The target is a virion structural protein from an unclassified member of the Caudoviricetes, the tailed bacteriophages; the sequence shown may be one domain of it.

Target: MAITIPYTRLASFKNLDKNLRWGQAFHSHMELHKITNPEDKEWCDKLWNADDRTAADLLASVVDYNN

The binder is an antibody Fv, with a heavy and a light variable domain. Residues are numbered sequentially along each chain, not by an antibody scheme.

Starting design: VH: EVQLVESGGVLVKPGGSLKLSCAASGFPFSNYPMSWVRQTPEKRLEWVATITSSGSTTYYTDDVKGRFTVSRDNARNNLFLQMSHLRSEDTGIYYCSRPAVLPHAGFWGRGTTLTVSS VL: DIQMTQSPTSLSVSVGETVTITCRISENIGKNLAWYQQKEGKSPQLLVYAADNLEDGVPSRFSGSGSGTQYSLKINSLQSEDFGNYYCQHERIESWTFGGGTKVEIK

Backbone model:
């Protein structure tokens, strides 16, 4: 899996759309629909379908903590 | 339910050695980097060590380098801290801690108390 | 090296008062700052992450704010269960930094 999420993008993000779960809003914010590699797309789909706790778990393995 | 349970803290004489353990459950432990933090008798919090999610890289505060080794067993969801050449200033409550940089992720165990005294 | 200065060191306040705790950092940390509450005999509990996001289950009287080198935790209309110690925290993969703590106690 090649997805890496800069921490600064994560830290500056707030979900203001009450119709979206946090993972869906972040998915849209990062434009993850543009990722086409099958393994990376599977991760992106999991994020879209995740509740908030599961979204944190998915991000844990891909966040660049120093960026 | 996320749980982090530390164990192994006891009274040890200066110069002694001890291994602390942290049992994790309720989250995908192998996804997360993990840290040890200690709380002094004066209630100050001091970061001790961090290990990456795979265990491939470790980081230490300067005053424990060469004395402490952090490790993990991802198959059994355990984090460890091997300590040697213990000093009185190592006295404190040792917590294993999950990073707070991720949404909703910041979480600390119950702590285990180490006393280094003659 | 990152230096974090948390103030005040202690507060003596009454129920219903508003409390502000400040954390100053020696460099811009991009909102990578968390606030923790520790009650006597307990482990620290997350209140705020990424400077201004309230953790689930934390009462709305708590709020975080700030950017760059200065951050604050505010407790509006403090309740009896809010007494304890408060800490700010900054994390990098290679090191964590904590504020010195603030003891909030009943007047």
């Amino acid at each position: 899996m090649a997805i890496t999420i800069p921490y600064t993008r994560l830290a500056s993000f707030k979900n203001l759309d009450k119709n979206l779960r946090w993972g869906q809003a972040f998915h849209s914010h990062m434009e993850l629909h543009k990722i086409t590699n099958p393994e990376d797309k599977e991760w992106c789909d999991k994020l879209w379908n995740a509740d908030d706790r599961t979204a944190a778990d998915l991000l844990a393995s891909v966040v660049d903590y120093n960026n | 339910e996320v749980q982090l349970v530390e164990s192994g803290g006891v009274l040890v004489k200066p110069g002694g050695s001890l291994k602390l353990s942290c049992a994790a459950s309720g989250f995908p432990f192998s996804n997360y980097p993990m840290s040890w933090v200690r709380q002094t008798p004066e209630k100050r919090l001091e970061w001790v060590a961090t290990i990456t999610s795979s265990g491939s890289t470790t980081y230490y505060t300067d005053d424990v380098k060469g004395r402490f080794t952090v490790s993990r067993d991802n198959a059994r969801n355990n984090l460890f801290l091997q300590m040697s050449h213990l000093r009185s200033e190592d006295t404190g409550i040792y917590y294993c801690s999950r990073p707070a940089v991720l949404p909703h992720a910041g979480f600390w165990g119950r702590g285990t108390t180490l006393t280094v005294s003659s | 090296d990152i230096q974090m200065t948390q103030s005040p060191t202690s507060l003596s306040v009454s129920v219903g008062e508003t409390v502000t705790i400040t954390c100053r950092i020696s460099e811009n940390i991009g909102k990578n700052l968390a606030w923790y509450q520790q009650k006597e005999g307990k482990s620290p509990q997350l209140l705020v992450y990424a400077a201004d996001n309230l953790e689930d289950g934390v009462p709305s009287r708590f709020s975080g704010s700030g950017s760059g080198t200065q951050y604050s935790l505010k407790i509006n209309s403090l309740q009896s269960e809010d007494f304890g110690n408060y800490y700010c925290q900054h994390e990098r993969i290679e090191s964590w930094t904590f504020g010195g703590g603030t003891k909030v106690e009943i007047k």

How does the starting design sit? In its predicted pose, it lies mainly across helical parts of the target. From the first heavy loop, Pro28, Asn31 and Tyr32 meet target Asp57, Ala60 and Ser61, while Pro33 reaches target Tyr65. The third heavy loop lays Val101, Leu102 and Pro103 over target Tyr7, Leu10, Leu59, Ala60 and Trp22. The light chain covers target Tyr7, Ala11 and Lys14, and also Tyr65 and Asn66 near the end of the sequence.

Every structure here, and every gain, loss or tie, is a computed estimate, not a measurement. Each trial is compared with the best design so far.

## Trial 1: light Arg92

Light Arg92, in the third light loop, only grazes target Asn66. Tell me what light arginine 92 to glycine is predicted to do to affinity for the target.

Result: Lowers it, by prediction, so the starting design remains the best so far. Gly92 has no lasting contact. Elsewhere, heavy His104 gains a hydrogen bond to target Asp52, but heavy Val101 leaves target Tyr65 and light Ala50 leaves target Ala11. Since Arg92 itself does so little, the contacts only partly explain the loss.

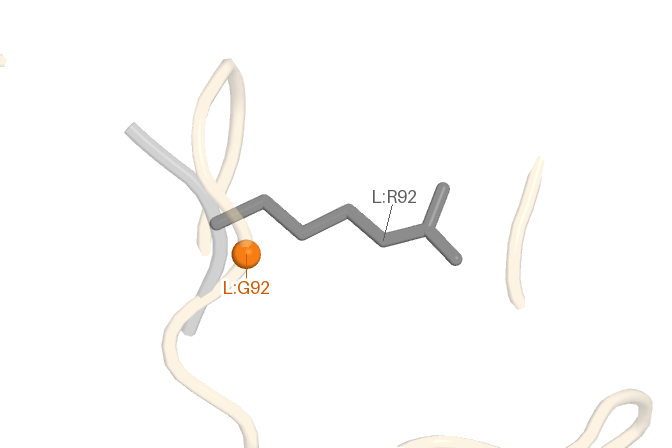
Close-up of light arginine 92 to glycine, old side chain gray and new one orange, with the old binder laid onto the new pose; no target residue is close enough to be drawn. Here and below, any dashes link polar atoms that lie close in one sampled model; the discussion ignores those that don't recur across predictions.

## Trial 2: heavy Pro103 and light Asn32

Heavy Pro103 rests against target Trp22, and light Asn32 against target Tyr7. How is predicted binding affected by heavy proline 103 to histidine together with light asparagine 32 to methionine?

Result: Negatively, and the pair is dropped. Neither new side chain can be placed reliably, so there are no new contacts to read. Histidine is more polar than proline, which may suit Trp22 less well, but the two mutations come together and the loss can't be assigned to either.

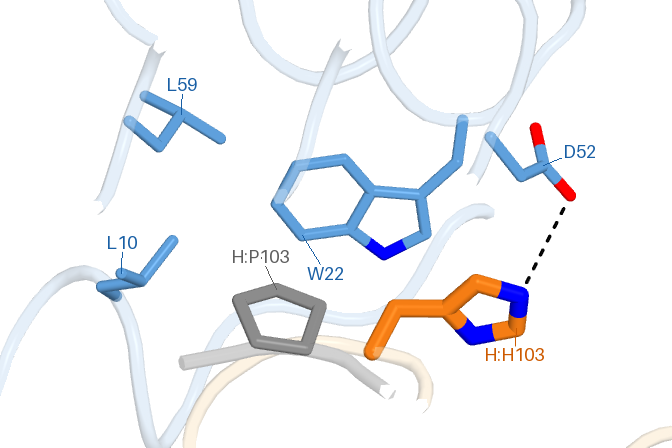
Close-up of heavy proline 103 to histidine, with target Leu10, Trp22, Asp52 and Leu59.

## Trial 3: heavy Tyr32

Heavy Tyr32, in the first heavy loop, hydrogen-bonds to target Asp57 and packs against Asp57 and Ala60. True or false: heavy tyrosine 32 to phenylalanine would cost the binder some of its predicted binding to the target.

Result: True; some predicted binding is lost, and Tyr32 stays. Phe32 still packs on target Ala60 but no longer touches Asp57. The two side chains differ only by a hydroxyl group, so the likely reason is the missing hydrogen bond to Asp57.

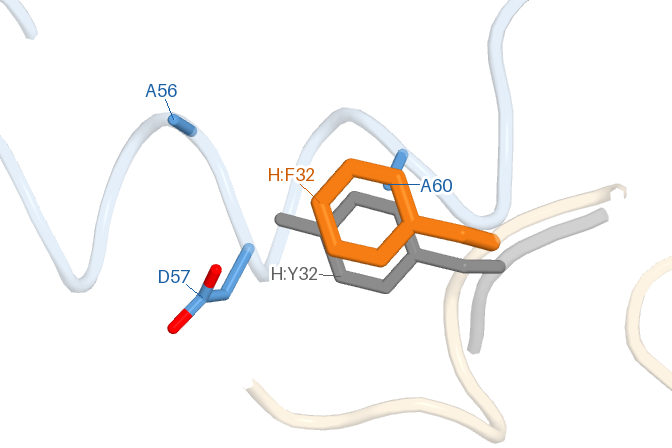
Close-up of heavy tyrosine 32 to phenylalanine, with target Ala56, Asp57 and Ala60.

## Trial 4: heavy Tyr32 and Pro33

Tyr32 holds target Asp57 and Ala60 as before, and its neighbour Pro33 packs on target Tyr65. I wonder if you could help me understand the effect of heavy tyrosine 32 to lysine plus proline 33 to leucine on how well the binder is predicted to recognise the target.

Result: Predicted recognition suffers, and neither mutation is kept. The model gives no dependable position for Lys32 or Leu33. Lysine could in principle attract the negative Asp57, but it lacks tyrosine's aromatic ring, which may matter more here. What Leu33 contributes can't be separated out.

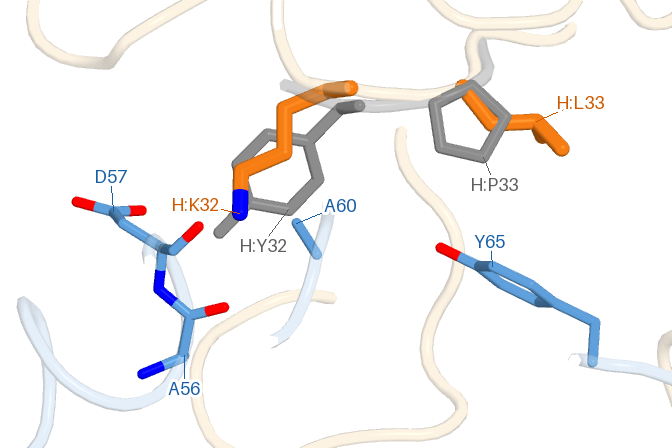
Close-up of heavy tyrosine 32 to lysine and proline 33 to leucine, the variant laid onto the earlier design's pose, with target Ala56, Asp57, Ala60 and Tyr65.

## Trial 5: heavy Pro28

Heavy Pro28, at the start of the first heavy loop, packs on target Asp57. For predicted binding to the target, is the heavy proline 28 to asparagine variant an upgrade or a downgrade?

Result: A downgrade, by prediction, so Pro28 remains. Asn28 has no trustworthy placement, and the contacts leave the cause open. One possibility is that the polar side chain doesn't replace proline's packing beside Asp57.

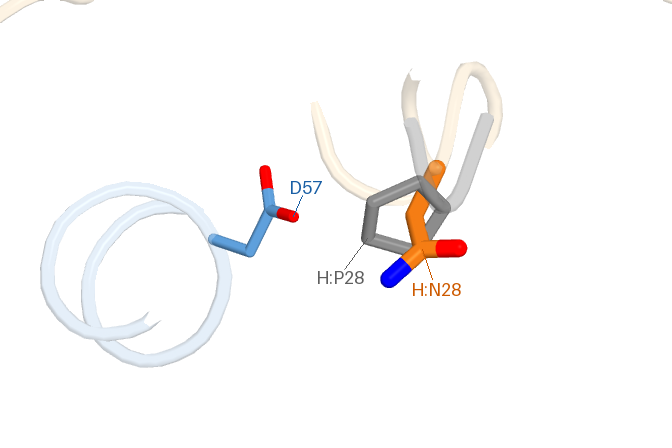
Close-up of heavy proline 28 to asparagine, with target Asp57.

## Trial 6: heavy Pro28 and Tyr32

Both residues touch target Asp57: Pro28 by packing, Tyr32 by packing and a hydrogen bond, with Ala60 alongside. Is the variant with heavy proline 28 to aspartate and tyrosine 32 to leucine a predicted improvement over the best design so far for binding the target?

Result: No, it's a large step backward in the prediction, and the best design so far is unchanged. Neither replacement settles into a pose worth trusting. Asp28 would bring a negative charge towards the negative Asp57, and Leu32 cannot form a side-chain hydrogen bond. Either could plausibly hurt; the trial doesn't say how much each does.

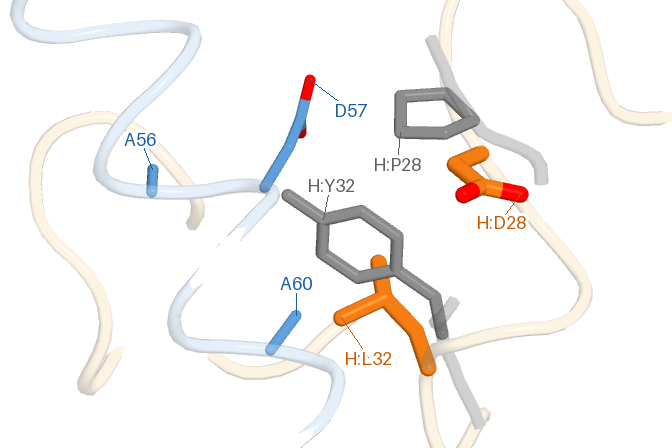
Close-up of heavy proline 28 to aspartate and tyrosine 32 to leucine, with target Ala56, Asp57 and Ala60.

## Trial 7: heavy Tyr32

Tyr32 is again the residue in question, with its hydrogen bond to target Asp57 and its packing on Asp57 and Ala60. Tell me what heavy tyrosine 32 to arginine is predicted to do to affinity for the target.

Result: Lowers it by a large margin, in the prediction, and Tyr32 stays. Arg32 has no clear pose, so its contacts can't explain the result. Opposite charge next to Asp57 is evidently not enough in the model, perhaps because the aromatic ring is gone.

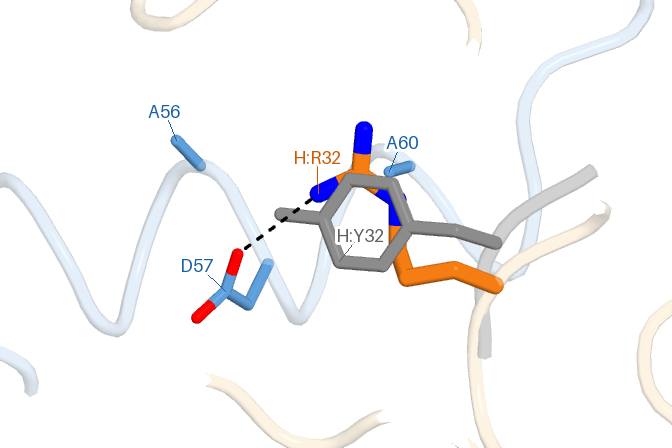
Close-up of heavy tyrosine 32 to arginine, with target Ala56, Asp57 and Ala60.

## Trial 8: heavy Leu102 and His104

In the third heavy loop, Leu102 packs on target Leu10, Leu59 and Ala60, while His104 merely skims target Asp52 and Arg53. How is predicted binding affected by heavy leucine 102 to proline together with histidine 104 to arginine?

Result: Positively; this pair is carried forward as the best design so far. Pro102 now meets target Leu10 and Trp22, and Arg104 packs on Asp52, Arg53 and Ala56. Val101 moves from target Tyr7 and Tyr65 to Ala56, Leu59 and Ala60. Arg104's positive charge probably suits Asp52, though it also lies close to the like-charged Arg53. The pair shares the credit.

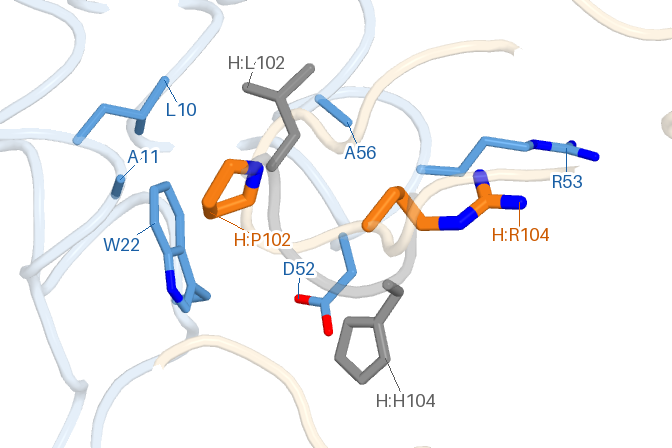
Close-up of heavy leucine 102 to proline and histidine 104 to arginine, the old binder laid onto the new pose, with target Leu10, Ala11, Trp22, Asp52, Arg53 and Ala56.

## Trial 9: heavy Tyr32 and Pro103

Tyr32 keeps its hold on target Asp57 and Ala60, and Pro103 now packs on target Trp22, Asp52 and Ala56. True or false: heavy tyrosine 32 to serine with proline 103 to phenylalanine would cost the binder some of its predicted binding to the target.

Result: True; much of the predicted binding is lost, and both mutations are discarded. Neither new side chain is placed with confidence. Serine is much smaller than tyrosine and has no ring to fill the same space, a likely part of the problem. Whether Phe103 helps or harms stays hidden.

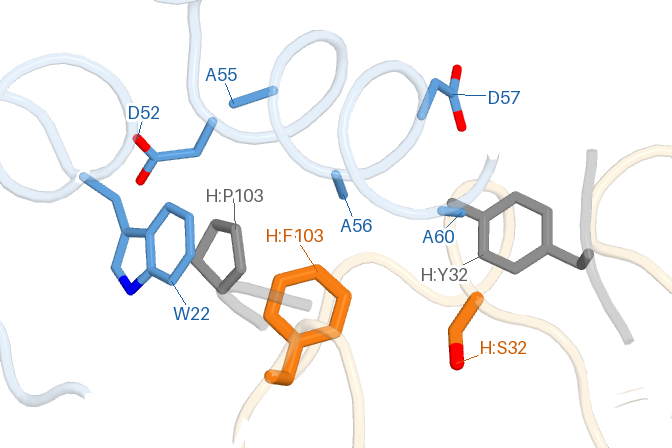
Close-up of heavy tyrosine 32 to serine and proline 103 to phenylalanine, with target Trp22, Asp52, Ala55, Ala56, Asp57 and Ala60.

## Trial 10: heavy Tyr32

Tyr32 still hydrogen-bonds to target Asp57 and packs on Asp57 and Ala60. I wonder if you could help me understand the effect of heavy tyrosine 32 to asparagine on how well the binder is predicted to recognise the target.

Result: Predicted recognition suffers badly, and Tyr32 is retained. Asn32 makes only slight contact with target Ala60 and none with Asp57. Next door, heavy Asn31 loses its hydrogen bond to the backbone of Asp57, and Val101 loses Ala56. Asparagine is polar but small and not aromatic, so it probably can't fill tyrosine's place.

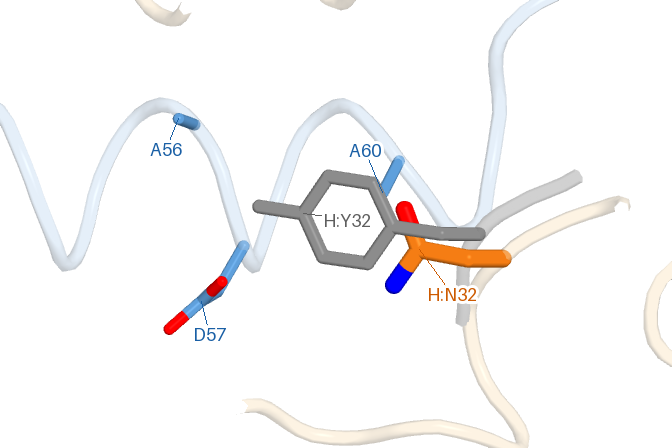
Close-up of heavy tyrosine 32 to asparagine, with target Ala56, Asp57 and Ala60.

## Trial 11: heavy Tyr32 and Ala100

Tyr32 has the same partners, target Asp57 and Ala60, while Ala100 in the third heavy loop just brushes target Tyr7. For predicted binding to the target, is the variant with heavy tyrosine 32 to tryptophan and alanine 100 to threonine an upgrade or a downgrade?

Result: An upgrade, by prediction, and both mutations are carried forward. Trp32 keeps the hydrogen bond to target Asp57 and packs on Ala56 as well as Asp57 and Ala60. Thr100 hydrogen-bonds to Tyr7 through its backbone. Tryptophan's larger aromatic surface, still able to hydrogen-bond, is a likely contributor, but the two mutations aren't tested apart.

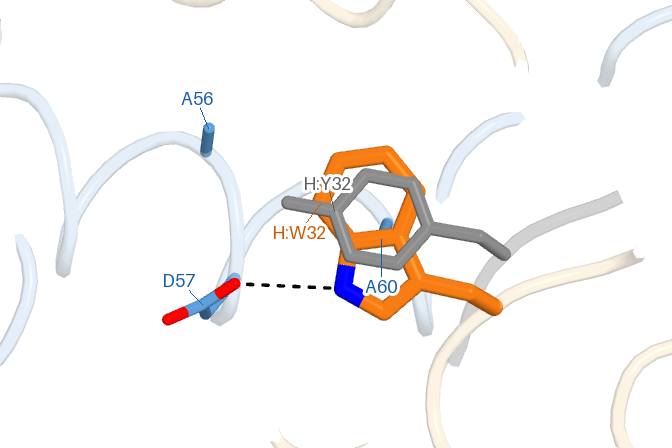
Close-up of heavy tyrosine 32 to tryptophan, with target Ala56, Asp57 and Ala60.

## Trial 12: heavy Pro103

Pro103 now packs on target Trp22, Asp52, Ala55 and Ala56. Is the heavy proline 103 to glutamine variant a predicted improvement over the best design so far for binding the target?

Result: No, it's a big step backward in the prediction, and Pro103 stays. Gln103 has no settled position in the model. This is a single mutation, so the loss belongs to position 103. A polar side chain is probably a poor match for a surface made largely of Trp22 and two alanines.

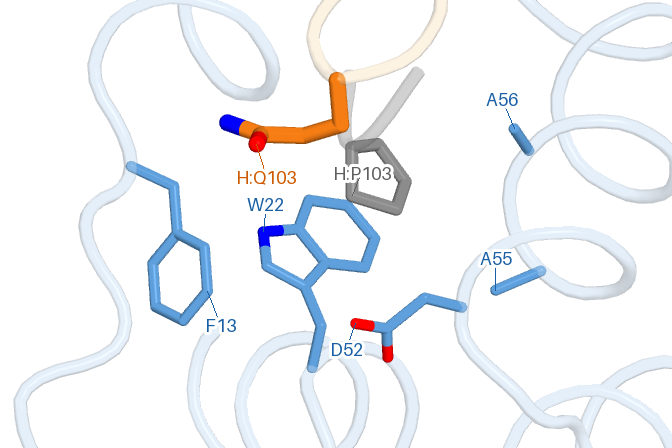
Close-up of heavy proline 103 to glutamine, with target Phe13, Trp22, Asp52, Ala55 and Ala56.

## Trial 13: heavy Arg104

Arg104, part of the best design so far, packs on target Asp52, Arg53 and Ala56. Tell me what heavy arginine 104 to histidine is predicted to do to affinity for the target.

Result: Lowers it sharply, by prediction, so Arg104 is kept. His104 still packs on target Arg53 and Ala56 but loses Asp52. Histidine is shorter than arginine and usually carries less positive charge, which likely weakens its match to the negative Asp52.

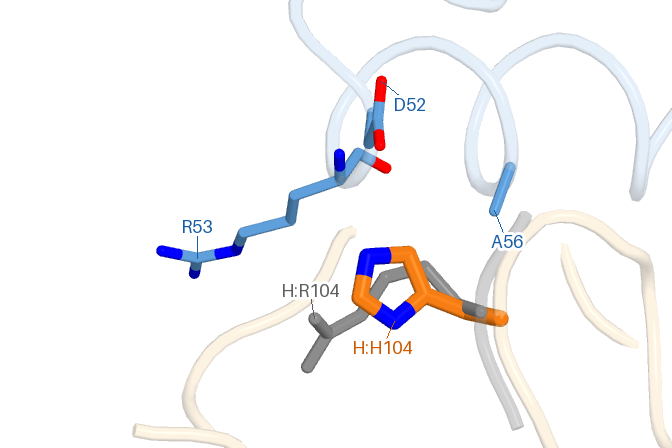
Close-up of heavy arginine 104 to histidine, with target Asp52, Arg53 and Ala56.

## Trial 14: heavy Arg104 and light Asp52

Heavy Arg104 packs on target Asp52, Arg53 and Ala56. Across the interface, light Asp52 forms a salt bridge and a backbone hydrogen bond with target Lys14. How is predicted binding affected by heavy arginine 104 to lysine together with light aspartate 52 to threonine?

Result: Negatively, and neither mutation is kept. Lys104 packs on the same three target residues as arginine did. Light Thr52, however, loses Lys14 entirely, and light Asn53 drops its own hydrogen bond there. Losing the negative charge opposite Lys14 is the likelier cause, though the lysine isn't cleared.

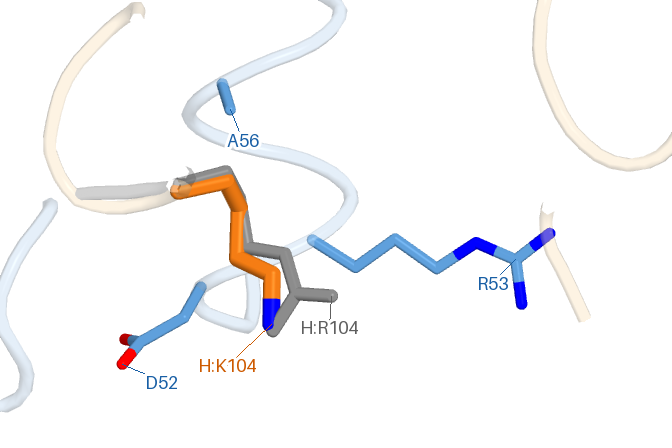
Close-up of heavy arginine 104 to lysine, with target Asp52, Arg53 and Ala56.

## Trial 15: light Ile93

Light Ile93, in the third light loop, packs on target Tyr65. True or false: light isoleucine 93 to glycine would cost the binder some of its predicted binding to the target.

Result: False; it gains predicted binding and becomes the best design so far. Gly93 makes backbone hydrogen bonds to target Tyr65 and Asn66. Heavy Asn31 also gains a backbone hydrogen bond with Ser61, and heavy Tyr59 one to Asn66. With no side chain in the way, the loop can probably come closer to the target's backbone.

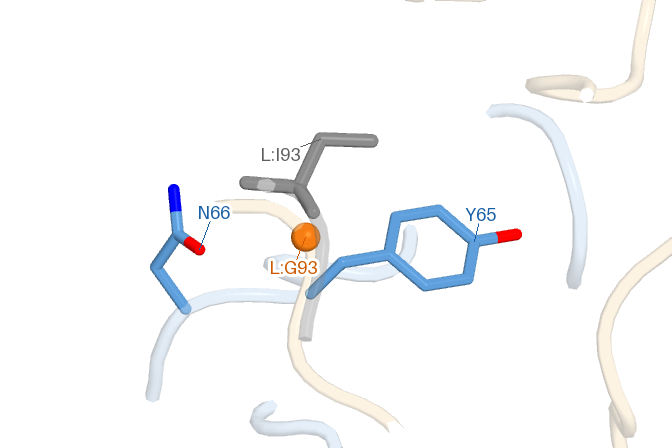
Close-up of light isoleucine 93 to glycine, with target Tyr65 and Asn66.

## Trial 16: heavy Pro103

Pro103 packs on target Trp22, Asp52, Ala55 and Ala56. I wonder if you could help me understand the effect of heavy proline 103 to aspartate on how well the binder is predicted to recognise the target.

Result: Predicted recognition suffers greatly, and Pro103 remains. Asp103 can't be placed with any certainty. The likely trouble is a negative charge brought near target Asp52, in a spot that otherwise offers mostly nonpolar surface.

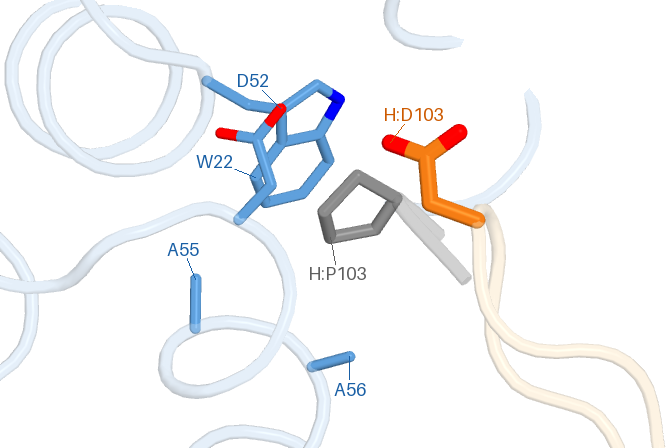
Close-up of heavy proline 103 to aspartate, with target Trp22, Asp52, Ala55 and Ala56.

## Trial 17: heavy Asn31 and light Glu91

Heavy Asn31 hydrogen-bonds to the backbone of target Asp57, shares a backbone hydrogen bond with Ser61 and packs on Ser61. Light Glu91 hydrogen-bonds to target Tyr7. For predicted binding to the target, is the variant with heavy asparagine 31 to tryptophan and light glutamate 91 to tyrosine an upgrade or a downgrade?

Result: A steep downgrade, by prediction, and both originals stay. Trp31 packs on target Asp57, Leu58 and Ser61 but makes neither hydrogen bond. Light Tyr91 packs on Tyr7 without bonding to it, and light Asn32 and Ala50 both leave Ala11. Added aromatic bulk apparently doesn't repay the lost polar contacts, though the shares are unknown.

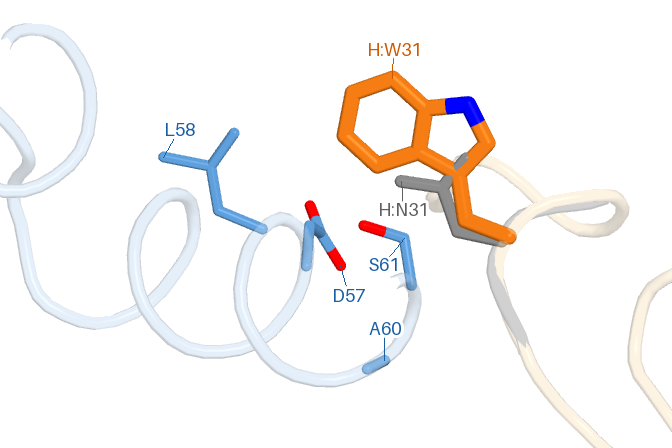
Close-up of heavy asparagine 31 to tryptophan, with target Asp57, Leu58, Ala60 and Ser61.

## Trial 18: heavy Asn31 and light Gly93

Heavy Asn31 holds target Asp57 and Ser61 as just described, and light Gly93 makes its backbone hydrogen bonds to target Tyr65 and Asn66. Is the variant with heavy asparagine 31 to threonine and light glycine 93 to tryptophan a predicted improvement over the best design so far for binding the target?

Result: No, it's a long step backward in the prediction, and neither mutation is kept. Thr31 preserves both hydrogen bonds but not the packing on Ser61. Trp93 packs on Tyr65 and Asn66, yet the backbone hydrogen bonds are gone, as are those from heavy Tyr59 and Thr100. Tryptophan's bulk is the likelier culprit, without proof from a separate test.

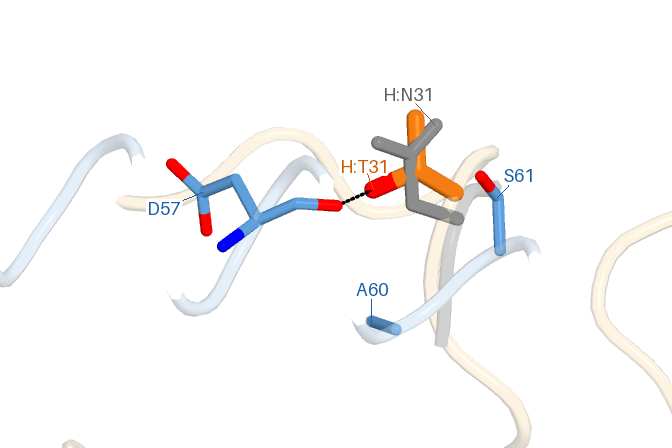
Close-up of heavy asparagine 31 to threonine, with target Asp57, Ala60 and Ser61.

## The overall best design

Which design finishes on top? It is the one from trial 15, carrying heavy Trp32, Thr100, Pro102 and Arg104 and light Gly93. It is predicted to bind far better than the starting design, and its modelled interface is confident.

Final design: VH: EVQLVESGGVLVKPGGSLKLSCAASGFPFSNWPMSWVRQTPEKRLEWVATITSSGSTTYYTDDVKGRFTVSRDNARNNLFLQMSHLRSEDTGIYYCSRPTVPPRAGFWGRGTTLTVSS VL: DIQMTQSPTSLSVSVGETVTITCRISENIGKNLAWYQQKEGKSPQLLVYAADNLEDGVPSRFSGSGSGTQYSLKINSLQSEDFGNYYCQHERGESWTFGGGTKVEIK

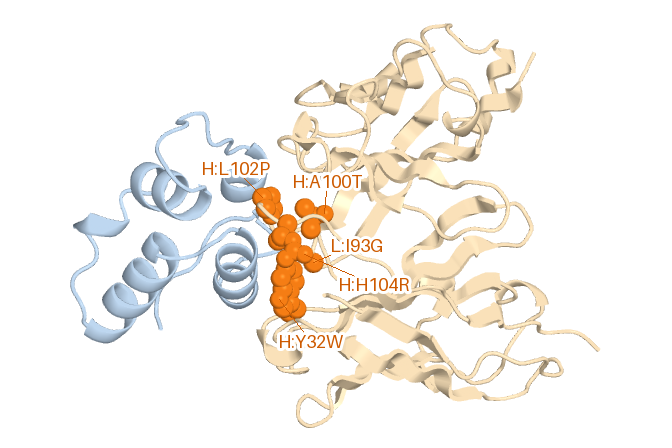
The whole final complex, target pale blue and binder pale orange, with the side chains that differ from the start as orange spheres.

## What this target wants from a binder

What do the predictions favor around target Asp57? A large aromatic side chain at heavy 32 that can also hydrogen-bond. Tryptophan arrives in a winning pair and tyrosine serves before it, whereas phenylalanine, asparagine and arginine each fall short alone. Beside it, Asn31 is best left in place, and so is Pro28.

What suits target Trp22 and its neighbouring alanines? Proline at heavy 103. Glutamine and aspartate fail there alone; histidine and phenylalanine fail only in company, so their verdicts are less certain.

And target Asp52? Arginine at heavy 104, clearly preferred to histidine. Lysine remains unsettled.

What of the light chain? Keeping a negative charge at light 52 opposite target Lys14 looks sensible, though its loss is tested only in a pair. At light 93, glycine beats isoleucine, apparently by letting the backbone reach target Tyr65 and Asn66; bulk there looks risky.

What should be avoided? Chiefly, trading a hydrogen bond for mere size, putting polar or negative groups at heavy 103, and expecting a positive charge at heavy 32 to replace an aromatic ring.